Client: Which surface of the target does the binder cover?

Consultant: The target is a sigma-70 family RNA polymerase sigma factor from Paenibacillus. The binder lies across a mostly helical surface of aromatic and aliphatic side chains interspersed with arginines. All structures and outcomes here are computed, not measured.

Client: The target sequence is MQLPITNELLQRLRDGDRESFALLYGATRDQTYRTVYFLLNQKQDTADVVSEVYAELLRCLPGYRAEQSFVFWLNGIAVRQARNWNRKMWRLFRLFERNKSMHREEIEADAADEVLQSESSDELWASVENLPFKLKAVIVLRYYQNCSLEEIAGILQIPVGTVKSRHHLALKKLRLHVRQSPFAKEDSIHAER

The starting binder is MTEQERLNKLIPLIPLRIYEDMVKSDLEAAIKAGKDGEEKAKFYRKALKSIKRQMEEIKKELQ

Structure prediction before any mutation:
Amino acid sequence: MQLPITNELLQRLRDGDRESFALLYGATRDQTYRTVYFLLNQKQDTADVVSEVYAELLRCLPGYRAEQSFVFWLNGIAVRQARNWNRKMWRLFRLFERNKSMHREEIEADAADEVLQSESSDELWASVENLPFKLKAVIVLRYYQNCSLEEIAGILQIPVGTVKSRHHLALKKLRLHVRQSPFAKEDSIHAER
Amino acid sequence: MTEQERLNKLIPLIPLRIYEDMVKSDLEAAIKAGKDGEEKAKFYRKALKSIKRQMEEIKKELQ
């Protein structure tokens, strides 16, 4: 983070100062974008949800307490907005599917299945995308944002023991899809010959 | 450069970070098993070396 989040900056943000908002946005936009992008089911909605994150930040700012890192607090907003968006889109999808014929061909997803599935990276990526949201959030924060489990507990406002349990369960689920990883296949005991 | 373009440059490292933690955990378990885990520990040490080499190769290509 290039810009320190001072009490003076926070007060100017509360007062609606546009220059202070631009500085905050510039300092935090990559972090916010990554959190939202990896958590959204519909990746094309990322920019819209990022906009909602900053709108929600301004609405919630009077209640921000300095005990928590501002950057971690903002990450928490991003996680909640991504979850809310996914739930909203899922509800709308179910309504849309009931109003249209089932022949609308979820089958066209089959054409996308021709994309290379042979690489371990692609298999792991697909496995992360299929995690339940609460597990995916831990994986995204841990590995895509390099947060510690303690930092994740603060971001998600849950006990660290819960984070540890979710982390363990998420890795267990990911292992089911990566048993044939290159590192297992690359065990060159056989290749030494 | 857009946020997406910056993110795309980091994507290749993410699976390797996940694999690294998995293999570290498996290595710890193999070491704790003593003699019963000795062959698995050998395998996981080699796997960690491979993961680290691949991450370094990717980092060099990112400039």

Is the Tyr19Ser/Phe43Tyr candidate going to bind worse?

Consultant: No, it is predicted to bind better. In the binder's first helix, Tyr19 lies against the target's Leu124, Val178, Ser181 and Phe183, whereas serine only grazes Leu124. In the second helix, Tyr43 keeps phenylalanine's contact with Phe183 and trades Ala184 for Ser181 and Pro182. The binder shifts, and its Glu3 changes salt-bridge partner from Arg29 to Arg34. Removing bulk may allow a better fit, but neither mutation is tested alone. This becomes the template, the design that subsequent mutations build on.

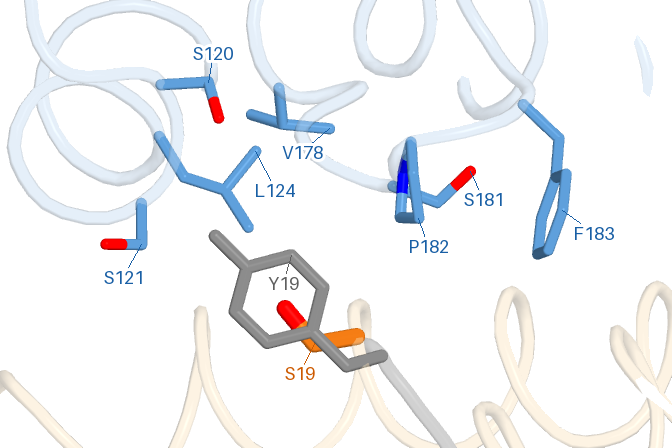
Tyr19Ser near the target's Leu124, Val178 and Phe183, with the old side chain gray, the new one orange and target residues blue. Throughout, dashed lines are the polar contacts of just the one model drawn; the text follows the consensus of the predictions, so the two can differ.

Client: What is the expected outcome of Lys40Leu/Tyr44Phe?

Consultant: Binding is likely much impaired, and no reliable pose emerges. In the template's second helix, Lys40 rests on the target's Phe183 and Tyr44 hydrogen-bonds to Ser181. Losing the charge, the hydroxyl or both may loosen this helix.

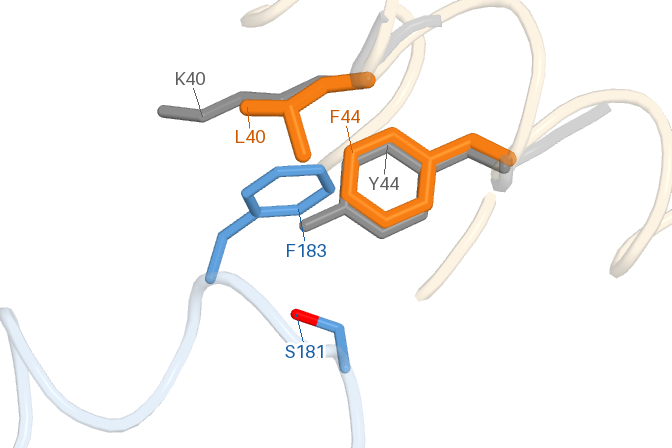
Lys40Leu/Tyr44Phe overlaid on the template's pose, beside the target's Ser181 and Phe183.

Client: Which binds more tightly, Met22Tyr/Lys59Glu or the template?

Consultant: The template, by a wide predicted margin. The binder's Met22 nestles among Leu171, Leu174 and Arg175. Tyrosine hydrogen-bonds to the target's backbone but loses Leu174, so a flexible chain may fit better than a rigid ring. Position 59 has no lasting target contact either way, though its charge reversal could contribute.

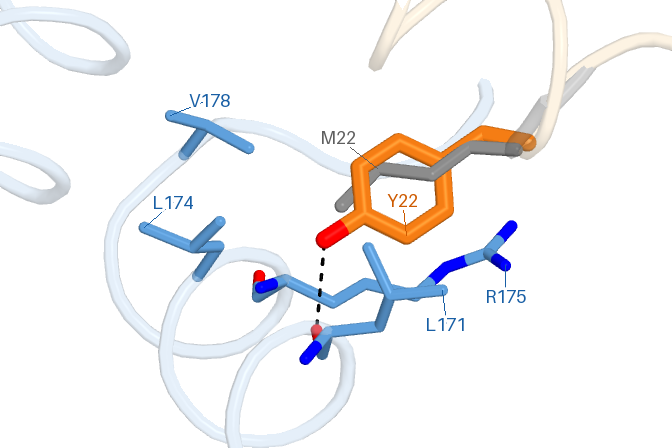
Met22Tyr beside the target's Leu171, Leu174 and Arg175.

Client: What happens if I introduce Leu7Ile/Lys24Gln?

Consultant: Predicted binding increases. Early in the first helix, Leu7 touches the target's Tyr33, Arg34 and Tyr37, and isoleucine adds Phe38. Position 24 makes no consistent contact before or after. A better fit to the aromatic patch is plausible, though the mutations aren't separated. Both enter the template.

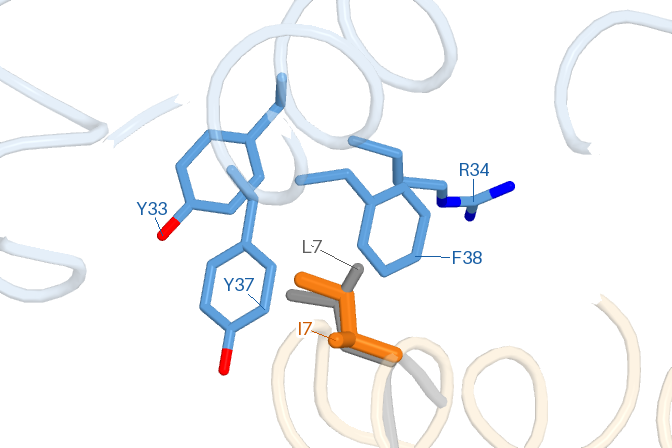
Leu7Ile against the target's Tyr33, Arg34, Tyr37 and Phe38.

Client: Does Ile7Val/Arg17Ile weaken binding?

Consultant: Yes, severely, the predictions say, leaving no trustworthy pose. Valine shortens the side chain facing that aromatic patch. The binder's Arg17 lies on Tyr143 and hydrogen-bonds to the backbone of Tyr143 and Tyr144, bonds an isoleucine side chain cannot make. Either loss could be responsible.

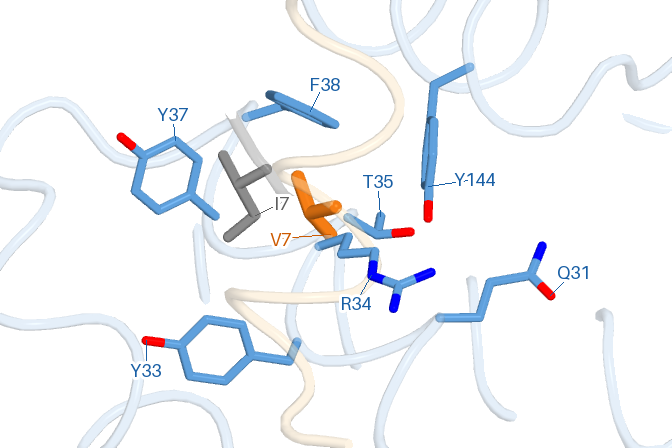
Ile7Val overlaid on the template's pose, near the target's Tyr33, Arg34, Tyr37 and Phe38.

Client: How should Ile7Leu/Asp26Trp fare against the template?

Consultant: Binding is likely far weaker. Returning to leucine gives up the target's Phe38. Tryptophan touches Ser181 but forfeits Asp26's salt bridge to Arg175, and the binder's Met22 loses its backbone hydrogen bond to that arginine. Earlier templates accommodate Leu7, so I suspect position 26 more.

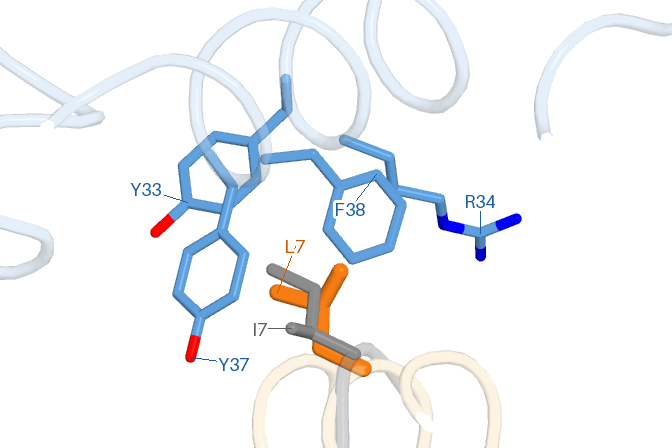
Ile7Leu beside the target's Tyr33, Arg34, Tyr37 and Phe38.

Client: Between Ile14Val and the template, which holds tighter?

Consultant: The template is strongly favored in the predictions. Midway along the first helix, Ile14 reaches the target's Phe38, Trp125 and Tyr144. Valine touches Tyr143 and Tyr144 but loses the other two rings. As this is a single mutation, one missing methyl group appears to matter greatly.

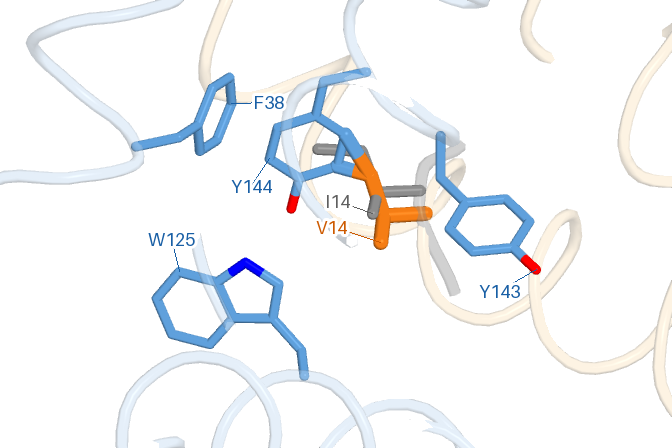
Ile14Val among the target's Phe38, Trp125, Tyr143 and Tyr144.

Client: Suppose I introduce Pro15Lys. What happens?

Consultant: Computed binding increases. Both residues lie against the target's Leu124 and Trp125, so those contacts don't explain it. Elsewhere in the binder, Ile11 gains Phe38 and Ile14 gains Tyr143, while Ile7 loses Arg34. Replacing proline restores a backbone NH and may let the helix settle better. Lys15 joins the template.

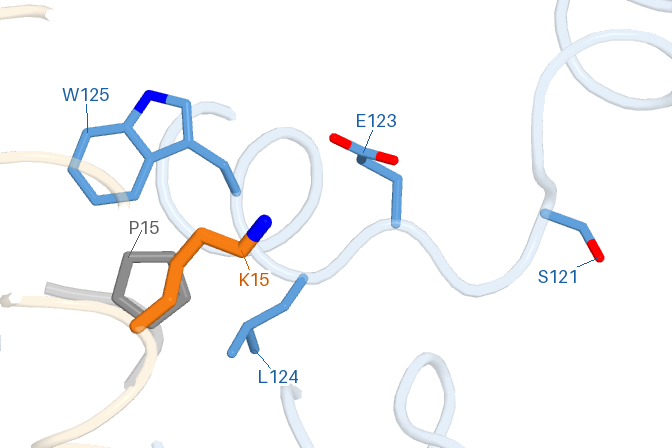
Pro15Lys beside the target's Leu124 and Trp125.

Client: Will Arg17Asp/Ile18Asn bind worse?

Consultant: Yes, far worse by prediction, with no dependable pose. Aspartate's side chain cannot donate Arg17's hydrogen bonds to the target's backbone. Asparagine puts a polar group where Ile18 meets Leu124, Tyr143 and Leu174. Both look unfavorable, but their shares are unknown.

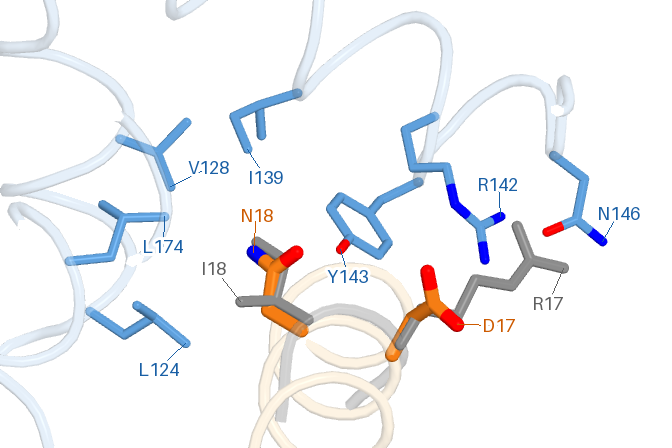
Arg17Asp/Ile18Asn overlaid on the template's pose, near the target's Leu124, Tyr143 and Leu174.

Client: What do you expect from Ile14Val/Ile18Val?

Consultant: Likely a large loss of binding. Val14 again misses the target's Phe38 and Trp125, while Val18 keeps Tyr143 but loses Leu124 and Leu174. The binder's Glu3 also loses its salt bridge. Ile14Val is costly alone, so it may account for the drop.

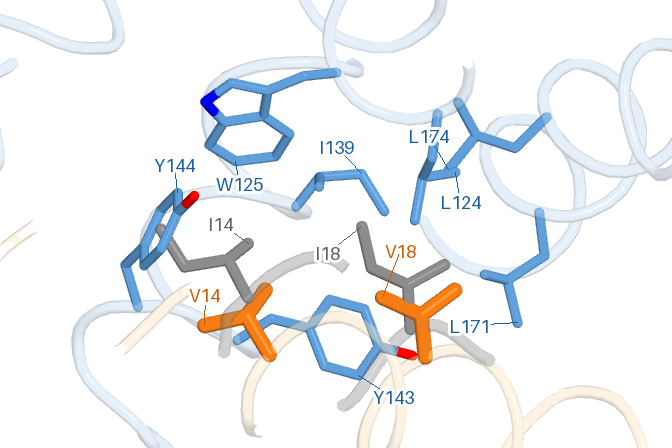
Ile14Val/Ile18Val near the target's Leu124, Trp125, Tyr143, Tyr144 and Leu174.

Client: Which binds better, Arg6Tyr/Glu39Gln or the template?

Consultant: Neither; they look equivalent in the predictions. Tyrosine keeps Arg6's contact with the target's Arg34 and removes a pairing of like charges, with no evident net benefit. In the second helix, position 39 only brushes Phe183 either way. The template stays.

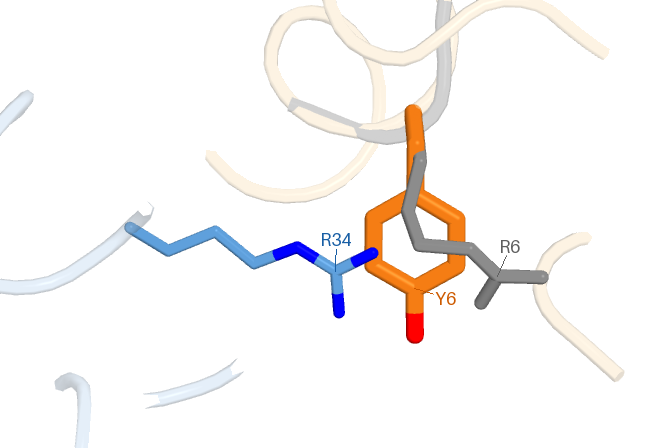
Arg6Tyr beside the target's Arg34.

Client: And if I introduce Ile11Asn/Asp26Thr?

Consultant: Predicted binding falls sharply. Ile11 sits against the target's Phe38 and Trp125, whereas polar asparagine merely skims Trp125 and Tyr144. Threonine touches Asp187 but cannot form Asp26's salt bridge to Arg175. The binder shifts, and its Ile18 and Met22 both lose Leu174. Either mutation might cause this.

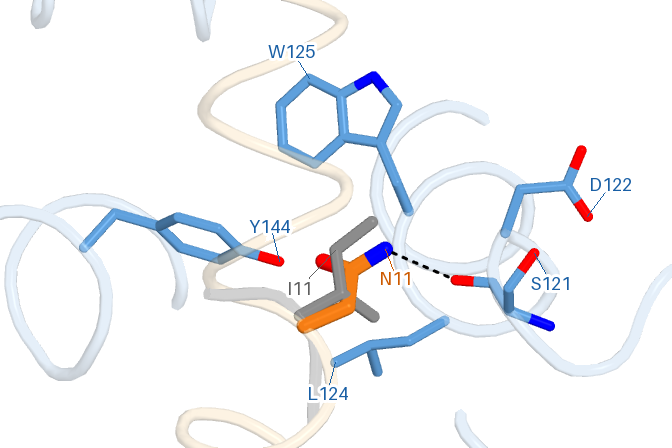
Ile11Asn near the target's Trp125 and Tyr144, with the old binder overlaid on the new pose.

Client: Is Ile18Trp going to bind worse?

Consultant: Yes, it is modelled as much weaker, without a credible pose. The space Ile18 occupies between the target's Leu124, Tyr143 and Leu174 is probably too small for an indole ring.

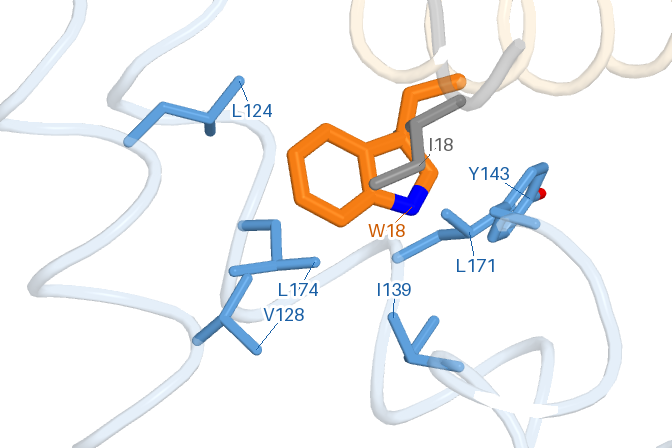
Ile18Trp among the target's Leu124, Tyr143 and Leu174.

Client: What is the outlook for Lys15Glu/Ile18Val?

Consultant: Binding is likely comparable. Glutamate keeps lysine's contacts with the target's Leu124 and Trp125 and adds a hydrogen bond to Trp125's backbone. Val18 loses Leu174 but retains Leu124 and Tyr143. Position 15 apparently needs no positive charge, and valine seems tolerable at 18, though the mutations could offset each other. Neither is kept.

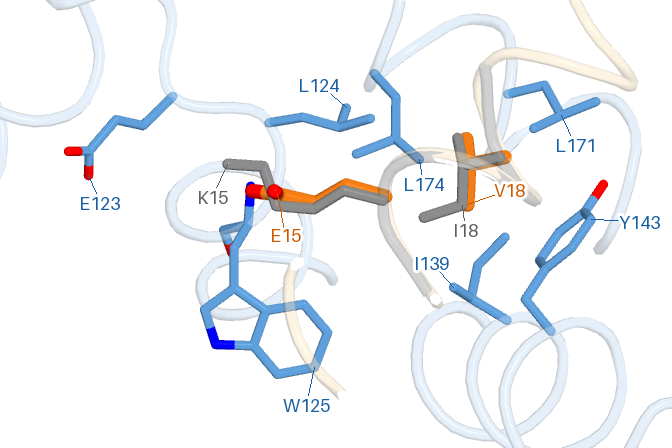
Lys15Glu/Ile18Val near the target's Leu124, Trp125, Tyr143 and Leu174.

Client: Does Ser19Val/Lys60Arg or the template bind more tightly?

Consultant: Neither has a clear predicted advantage. Serine grazes the target's Leu124, and valine adds only a glancing touch of Val178. Position 60 makes no stable contact either way. The binder's Lys15 gains a salt bridge to Asp122 while Ile18 loses Leu124, changes that may cancel. The template stands.

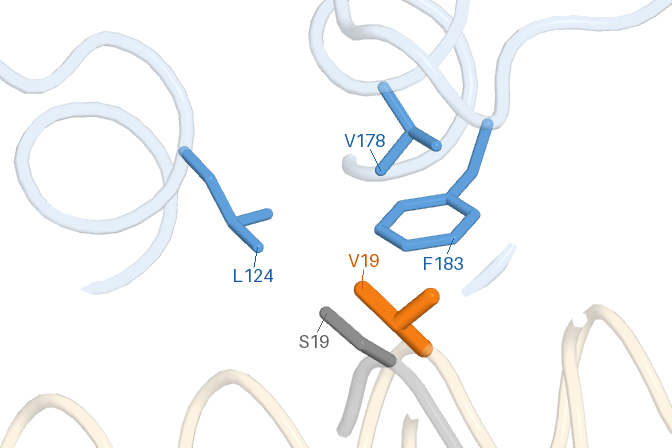
Ser19Val near the target's Leu124, Val178 and Phe183.

Client: Which design is best overall?

Consultant: The one carrying Leu7Ile/Pro15Lys/Tyr19Ser/Lys24Gln/Phe43Tyr. It is predicted to bind far better than the start, with a confidently modelled interface.

Its sequence is MTEQERINKLIPLIKLRISEDMVQSDLEAAIKAGKDGEEKAKYYRKALKSIKRQMEEIKKELQ

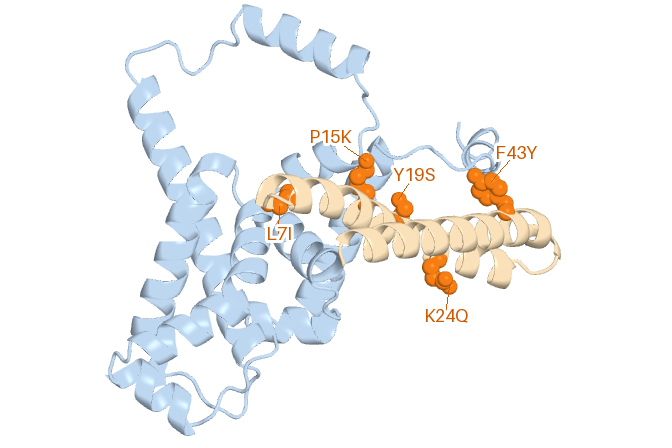
The final complex, with the target pale blue, the binder pale orange and the side chains that differ from the start as orange spheres.

Client: So what does this target want from a binder?

Consultant: The predictions favor a hydrophobic stripe along the binder's first helix: Ile7 against Tyr33, Tyr37 and Phe38, Ile11 and Ile14 against Phe38 and Trp125, a medium aliphatic residue at 18, and flexible Met22 against Leu171 and Leu174.

Around it, they favor Arg17 bonding to the target's backbone and Asp26 pairing with Arg175. The binder's Asp21 also pairs with Arg142, though it is never varied. On the second helix, Lys40, Tyr43 and Tyr44 cover the target's Ser181 to Phe183. Position 15 prefers lysine to proline and seems to accept glutamate, 19 can be small, and 6 and 39 look permissive.

The clearest things to avoid are valine at 14 and tryptophan at 18. Evidence from paired mutations also argues, less firmly, against polar residues at 11 or 18, a ring at 22, and stripping the charged or hydrogen-bonding groups from 17, 26, 40 and 44.